# Designing a minibinder against SsrA-binding protein

The target is SsrA-binding protein from Alphaproteobacteria.

Target sequence: MRSLIKSGQVAVNRKARYEYSINDTIEAGIALTGAEVKSIRYGLVNITDGFVSADKDGNLILKNVVIQSLPTAAKIVHFDERRGRQLLLHNSQIRRLSGKLNEKGATIVPLKLYFNSRGLLKVLLGIGFGKTRTDKRQTIKKREWDREKARLIRGKKIK

Starting binder: EFLTPDEAFQIMIYIAKLPKEQREKAMKMMKKNKKEMKKPNEENKEFKKKYEGYKEEYFKKYGLDEDKKKVIEELFDIFFN

Modelled complex:
Amino acid sequence: MRSLIKSGQVAVNRKARYEYSINDTIEAGIALTGAEVKSIRYGLVNITDGFVSADKDGNLILKNVVIQSLPTAAKIVHFDERRGRQLLLHNSQIRRLSGKLNEKGATIVPLKLYFNSRGLLKVLLGIGFGKTRTDKRQTIKKREWDREKARLIRGKKIK
Amino acid sequence: EFLTPDEAFQIMIYIAKLPKEQREKAMKMMKKNKKEMKKPNEENKEFKKKYEGYKEEYFKKYGLDEDKKKVIEELFDIFFN
Repeated sequence: MRSLIKSGQVAVNRKARYEYSINDTIEAGIALTGAEVKSIRYGLVNITDGFVSADKDGNLILKNVVIQSLPTAAKIVHFDERRGRQLLLHNSQIRRLSGKLNEKGATIVPLKLYFNSRGLLKVLLGIGFGKTRTDKRQTIKKREWDREKARLIRGKKIK
Repeated sequence: EFLTPDEAFQIMIYIAKLPKEQREKAMKMMKKNKKEMKKPNEENKEFKKKYEGYKEEYFKKYGLDEDKKKVIEELFDIFFN
């Protein structure tokens, strides 16, 4: 009997695109258990409040993503639905994103979660600045950054 | 990675048996994400047709109440429509 394989988008953070000026995106993998991936295939995931932080060792951690537990064949093991999850990135991308996290007012949030054409789970990360409570200087810097981003838009989907 | 009809049904029953608050939260997440999973592939259509024929048997076999039947109907729509 054939089993079902799904590809494509699983979750989209529509709130993030209205709350932040997203200037750049990066695709990343996520270190997940098989049980977590199974739950994501059923859409038992919420990325709306997700964000990226660095830990003490410099690893990039995706936080505040909720994955609802499902039974596996032998186990009901997954009580920490909100655990921090390590992002899988090249070292150069890690250094770049870590630098962005040190910028005042900058944030990195999950924009969408999807299975690529090879069936691998990926998250599209957005790098940007919050729109709320922005002082004059942040507003001016964002406007200048937006002009430069518009000039550079074409190459940014590559790593 | 692959699901059989029996595995899919067991997951639907598990969700239907969750405590009410947790069940409602899970269903809300799944409904919200349904639009992102909206493109059925040909395998989903064949699987849906086959599983639809078994759905009435599962309802009778387990004697499900109306609330649990409703949950399973919604889950079925999420994954197979």

All structures and outcomes here come from computation, not from experiment.

## Candidate 1: K25R/M37Q/N44D

By the model's reckoning, this variant binds more strongly than the starting design. On helix 2, R25 stays near the like-charged target R82 but adds a salt bridge to target E81. Q37 trades packing on target Y42 for contact with I5 and a hydrogen bond to the Q9 backbone. On helix 3, D44 swaps packing on target L4 for a salt bridge to R2. Any of these polar pairings could contribute, and the variant becomes the working design.

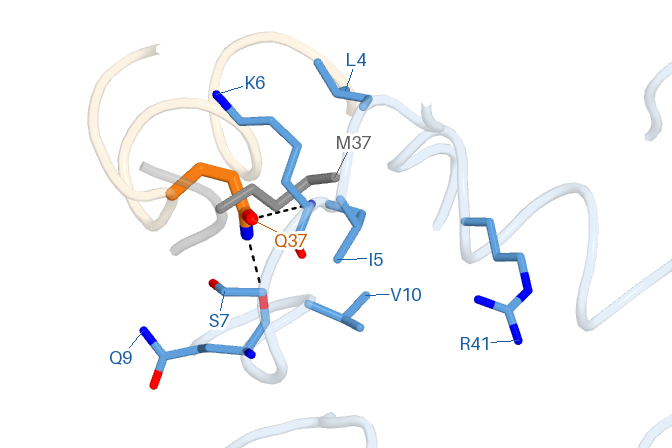
M37Q near target I5 and Q9, with the old side chain gray, the new one orange and target residues blue. Each close-up shows one of several predicted models, with close polar atoms joined by dashes; a bond that most other predictions lack is treated as absent in the text.

## Candidate 2: I15L/K39P

I15L/K39P is expected to raise affinity for the target. Position 15, on helix 1, rests against target L70 before and after, while loop position 39 has no lasting contact either way. The contacts leave the gain unexplained, though leucine may suit the helix and proline may stiffen the loop. Both replacements are kept.

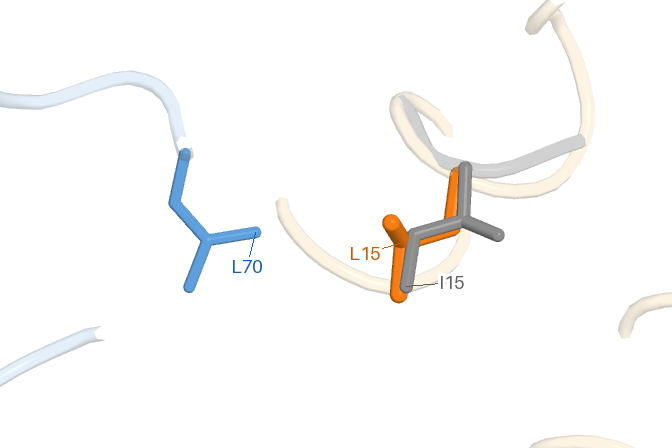
I15L beside target L70.

## Candidate 3: K32E/K34I/K38Y

Against the working design, the predicted binding outcome is a wash. Two lysines without stable contacts give way to residues that engage: I34 meets target R2, S3, Y42 and G43, and Y38 lies against target R2 and I5, hydrogen bonding to R2 and the Q9 backbone. However, E32 loses the hydrogen bond to target T48, and binder E36 loses its salt bridge to target R14. Gains and losses may cancel. The working design stands.

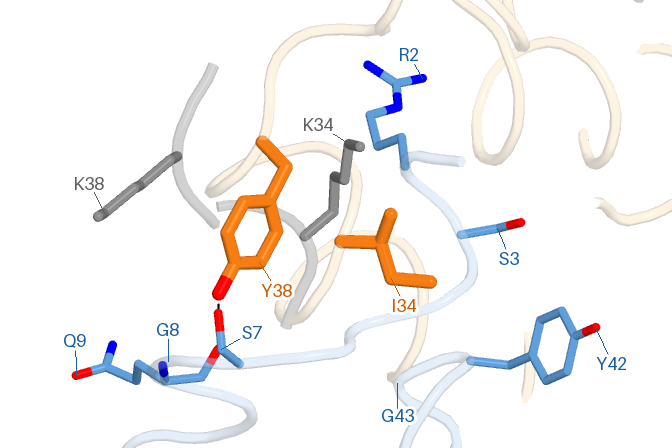
K34I and K38Y near target R2, Q9, Y42 and G43.

## Candidate 4: K34L/Q37M/P39E/D44F

In the model, this set seems to disfavor complex formation. L34 only grazes target I5, and E39 finds no partner. M37 gives up target I5 and the Q9 backbone hydrogen bond, while F44 exchanges the salt bridge to target R2 for packing on L4. Hydrophobic bulk appears a poor substitute for those polar links, and the set is dropped.

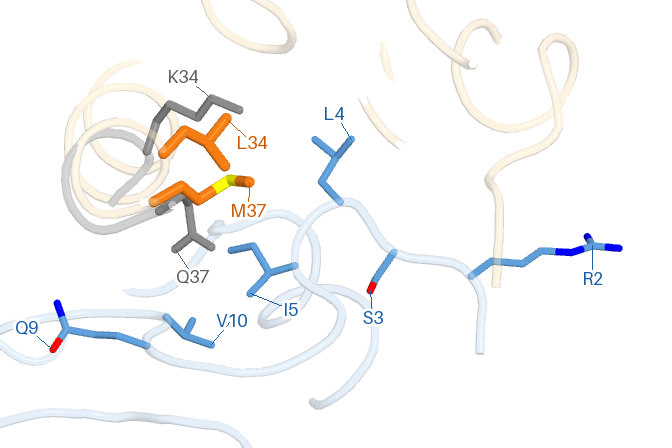
Q37M and K34L near target I5 and Q9.

## Candidate 5: R25Q/D44W

If R25Q/D44W is applied, predicted binding falls sharply. Neutral Q25 loses the salt bridge to target E81. W44 lies against target R2 and L4 but has no charge to pair with the arginine, and binder Q37 loses its backbone hydrogen bond as well. Removing two salt bridges at once is the likely cost. Neither replacement is kept.

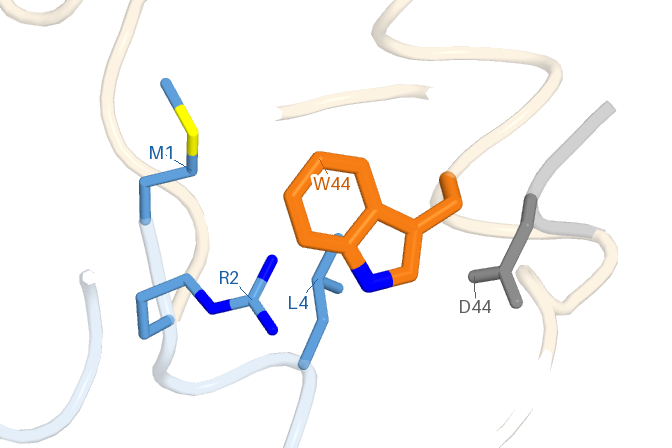
D44W beside target M1, R2 and L4.

## Candidate 6: L18A/Q22S/K38R

The model rates this variant a far weaker binder than the working design and cannot place it reliably. Beforehand, binder L18 and Q22 only brush target Q68, Q22 also brushes E81, and K38 has no settled partner. Such light contacts do not explain so large a loss. The variant is discarded.

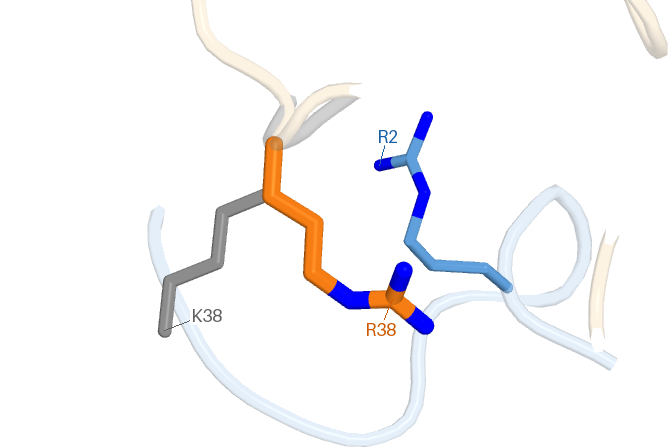
K38R near target R2, with the variant laid onto the earlier design's pose.

## Candidate 7: R25K/Q37M/P39K/D44N

These reversions to starting residues are expected to lower affinity. K25 remains near target R82 without the compensating bridge to E81, and N44 loses target R2. M37 touches target V10, but its side chain cannot hydrogen bond to Q9 as glutamine does. K39 makes no stable contact. The result supports the earlier polar pairings as a group, and the working design keeps them.

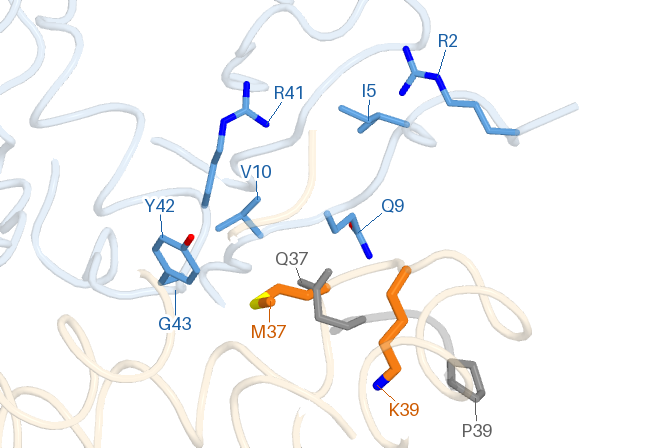
Q37M and P39K, with target R2, Q9, V10 and Y42.

## Candidate 8: A26Y/E36L/K38Y

The computed binding outcome is a heavy loss, with no trustworthy bound structure. In the working design, the small A26 sits against target Q68, where a tyrosine may not fit, and E36 forms a salt bridge to target R14 that leucine cannot. Y38 is accommodated in candidate 3, so the other two are likelier causes. Nothing carries forward.

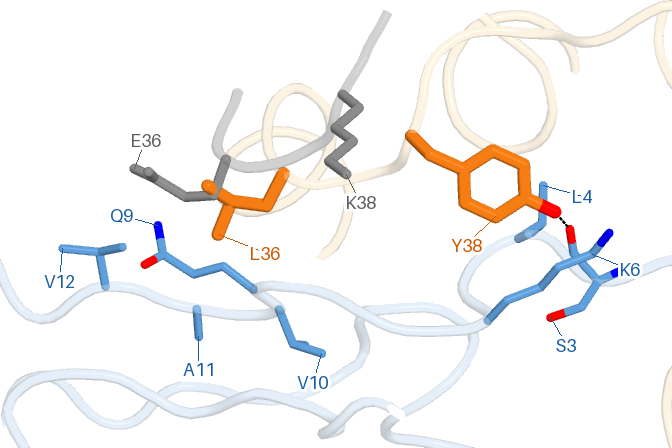
E36L and K38Y near target Q9, V10 and V12.

## Candidate 9: M29Q/K32E/K38A/F79L

Relative to the working design, this set seems to strongly disfavor the modelled complex. M29 lies across target L44, V45 and N46; Q29 hydrogen bonds to the latter two but leaves L44, plausibly a poor trade of nonpolar burial. E32 again loses target T48, A38 reaches nothing, and L79 retains target Y42. Binder Q37 and D44 also lose their polar links, so the cause may be shared. The set is rejected.

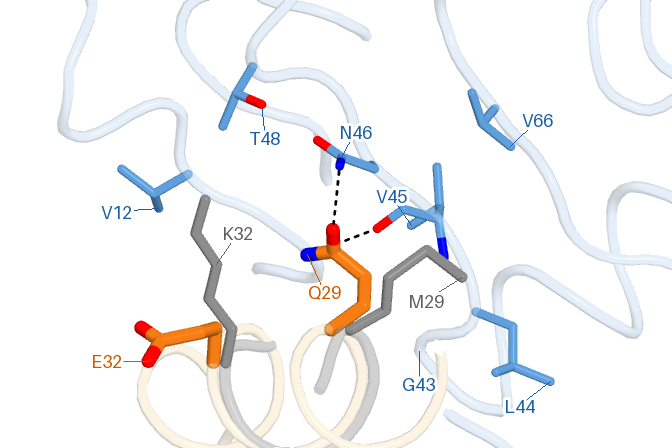
M29Q and K32E near target L44, V45, N46 and T48.

## Candidate 10: F2W/F80W

With F2W/F80W applied, predicted binding stays flat. Both positions, in the opening loop and on helix 4, contact target M1 before and after. The larger rings find no additional partner, and the phenylalanines stay.

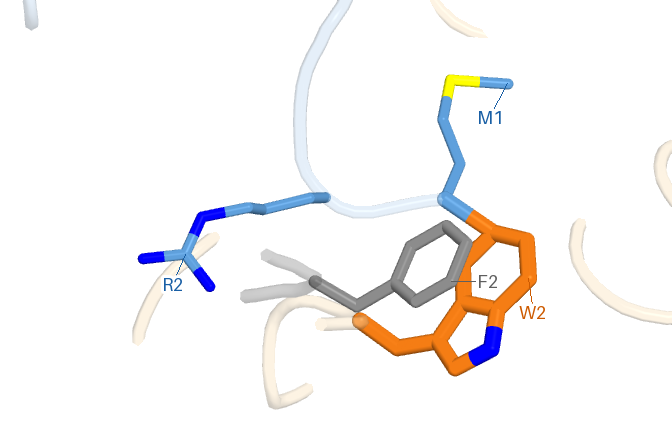
F2W near target M1 and R2, with the old binder laid onto the new pose.

## Candidate 11: P40Q/D44Y

By the model's estimate, this variant binds more weakly than the working design. Loop position 40 has no lasting target contact as either residue. Y44 forfeits the salt bridge to target R2, and binder Q37 loses its hydrogen bond to the Q9 backbone. Every variant that replaces D44 fares worse, which suggests the acid matters, although none changes it alone. The pair is dropped.

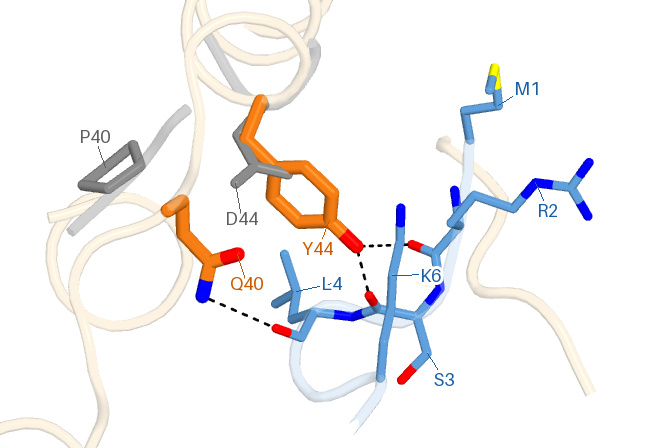
D44Y and P40Q near target R2 and L4.

## Candidate 12: I11L/Y14D/F80Y

This trio is expected to reduce affinity. L11 preserves the contacts with target Y42 and L70, while Y80 has only a faint hold on target M1. D14 touches target P71 and T72 but leaves L70, as does binder L15. Despite some new contacts elsewhere, putting a charge beside this nonpolar patch probably costs more than it returns. The working design is unchanged.

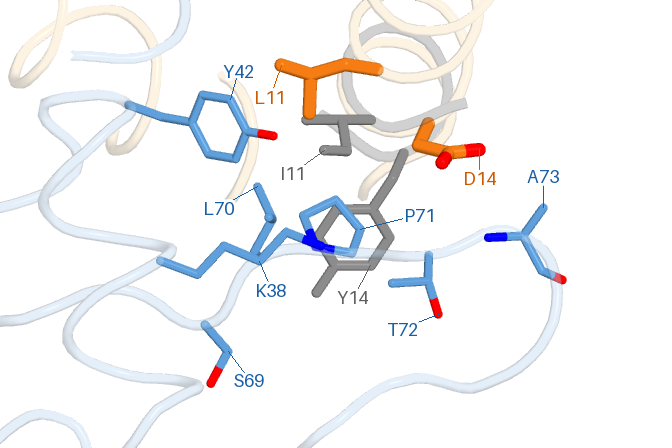
Y14D and I11L near target Y42, L70, P71 and T72.

## Candidate 13: M30A/K34I/K38Y/N81G

The predicted binding outcome is a gain. I34 settles against target I5, Y42 and G43. Y38 hydrogen bonds through its own backbone to target R2 and also bonds to the Q9 backbone, a partner that binder Q37 loses. A30 recedes from target L44, which binder L15 now reaches, and position 81 remains without a stable contact.

Candidate 3 has the same I34/Y38 pair without a predicted gain, so retaining K32, shrinking M30 or adding G81 may make the difference. This becomes the working design.

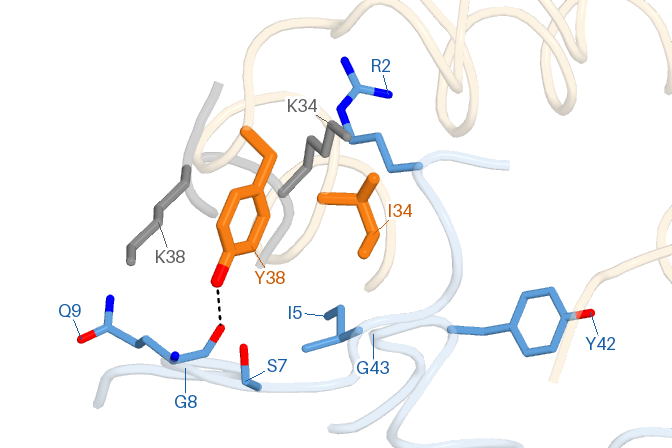
K34I and K38Y among target R2, I5, Q9, Y42 and G43.

## Candidate 14: E1L/L3K/L15K/A26D

In the model, these replacements seem to strongly disfavor complex formation, and no dependable binding arrangement emerges. Binder E1 is only lightly engaged beforehand, but the other three put charges where nonpolar residues fit: L3 against target M1 and Y42, L15 against target L44 and L70, and A26 against target Q68. Burying those charges is probably costly. All four are discarded.

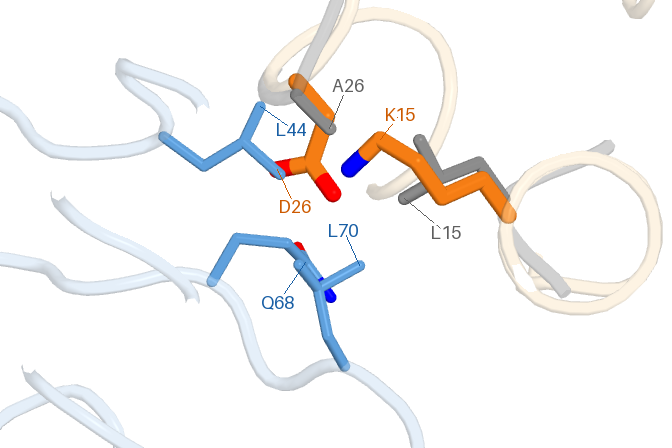
L15K and A26D near target L44, Q68 and L70, with the variant laid onto the earlier design's pose.

## Candidate 15: L3P/I11V/K17R/F79L

If this set is applied, computed binding goes up. P3 moves from target M1 and Y42 to L4, V11 keeps target Y42 and L70, and position 17 still has no firm contact. L79 eases away from target Y42 as binder F80 takes it up. Binder L15 adds target Q68, and Q37 regains the Q9 backbone. Smaller side chains may let the surfaces seat better, though no replacement is isolated. All four join the working design.

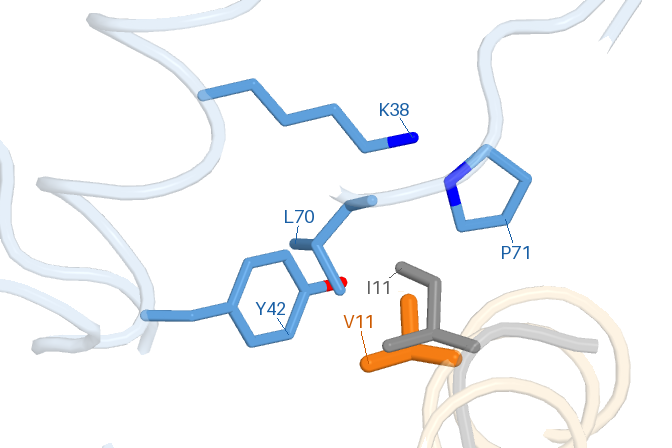
I11V near target Y42, L70 and P71.

## Candidate 16: L18A/R25W

The model judges this variant a much weaker binder than the working design. A18 loses a marginal contact with target Q68. W25 covers target L44, V45, V66 and Q68 but sacrifices the arginine's salt bridge to E81 and hydrogen bond to Q68. The binder shifts, and its L15 loses target L44, Q68 and L70. The bulky ring may be responsible, though L18A also appears in the heavy loss of candidate 6. Neither is kept.

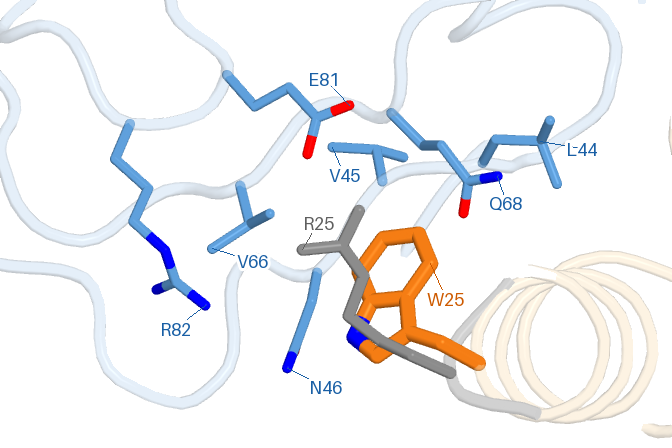
R25W among target L44, V66, Q68, E81 and R82.

## Candidate 17: E1D/Y38A

E1D/Y38A is expected to lower affinity substantially. The shorter D1 loses target M1. A38 still touches target I5 but makes neither of the tyrosine's hydrogen bonds. Binder I34 also leaves target Y42 and G43, and Q37 loses the Q9 backbone, suggesting that Y38 supports its neighbors. The working design stands.

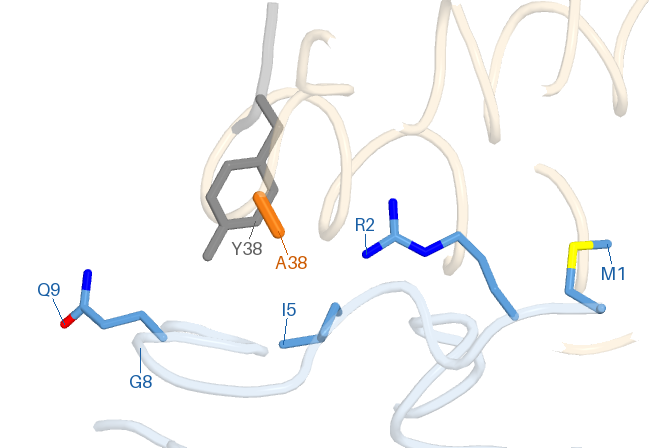
Y38A near target R2, I5 and Q9.

## Candidate 18: Q22T/K35Y/Y38L/E43W

Compared with the working design, the modelled binding outcome is a large loss. T22 lacks the glutamine's hydrogen bond to target E81, and Y35 loses a glancing contact with target R2. L38 merely skims target Q9, with both hydrogen bonds gone. W43 gains packing on target L4, apparently too little to compensate. The set is dropped.

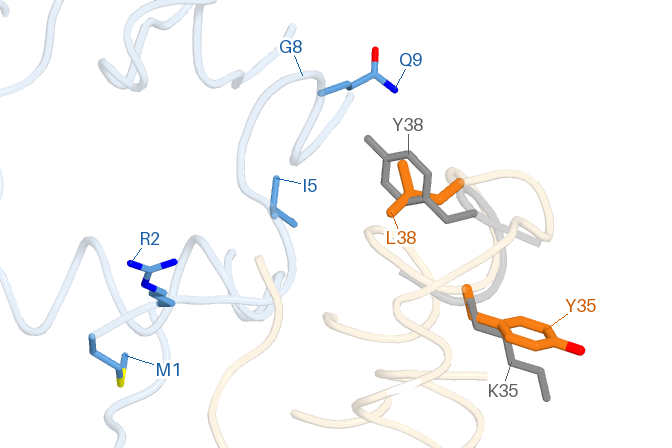
Y38L and K35Y near target R2, I5 and Q9.

## Candidate 19: V11I/Y38F/N41T/F47M

This set seems to disfavor the predicted complex. I11 keeps target Y42 but trades L70 for P71, while T41 loses and M47 gains a faint contact with target M1. F38 preserves the backbone bond to target R2 and the packing on I5, but has no hydroxyl for the Q9 backbone, which binder Q37 also loses. The loss is milder than in the A38 and L38 variants, hinting that ring and hydroxyl both contribute. None is adopted.

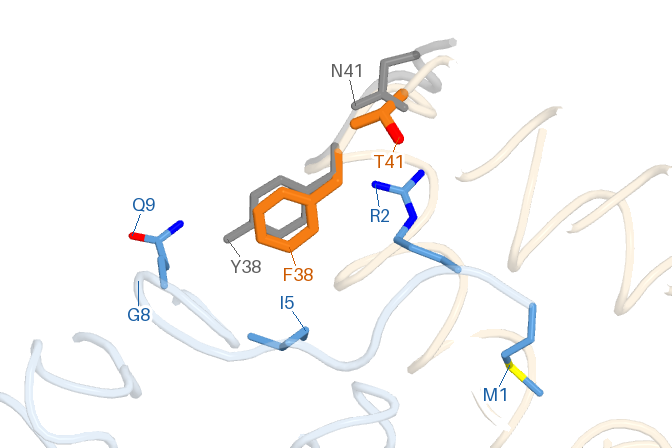
Y38F and N41T near target R2, I5 and Q9.

## The final design

Candidate 15 is the best overall, with a confidently modelled interface and much stronger predicted binding than the start. It accumulates the replacements of candidates 1, 2, 13 and 15.

Final binder: EFPTPDEAFQVMIYLARLPKEQRERAMKMAKKNIKEQYPPNEEDKEFKKKYEGYKEEYFKKYGLDEDKKKVIEELFDILFG

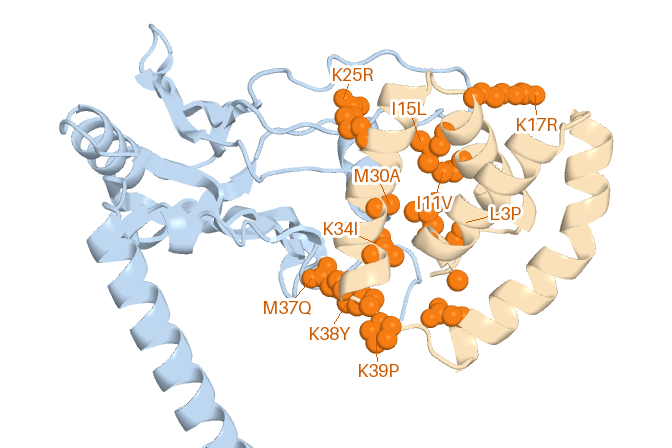
The final complex, with the target pale blue, the binder pale orange and side chains that differ from the start as orange spheres.

## What the target wants

Because the replacements come in groups, preferences at single positions are inferences. The predictions favor nonpolar cover for target Y42, L44, L70 and P71, supplied by binder V11, Y14, L15, M29, I34 and F80, with a small residue at binder position 26 against target Q68.

Around that core, they favor matched polar partners. Binder R25 and Q22 engage target E81, K32 bonds to target T48, and N33 bonds to the backbone of target G43 and V45. Along the target's N-terminal stretch, binder Q37 and Y38 bond to Q9, while Y38 and D44 engage R2, the acid finally through a backbone hydrogen bond.

The predictions disfavor charges at binder positions 14, 15 and 26, a polar residue at 29, large aromatics at 25, 26 or 44, and replacing the tyrosine at 38. Extra bulk or extra contacts generally do not repay the loss of a well-placed hydrogen bond or salt bridge.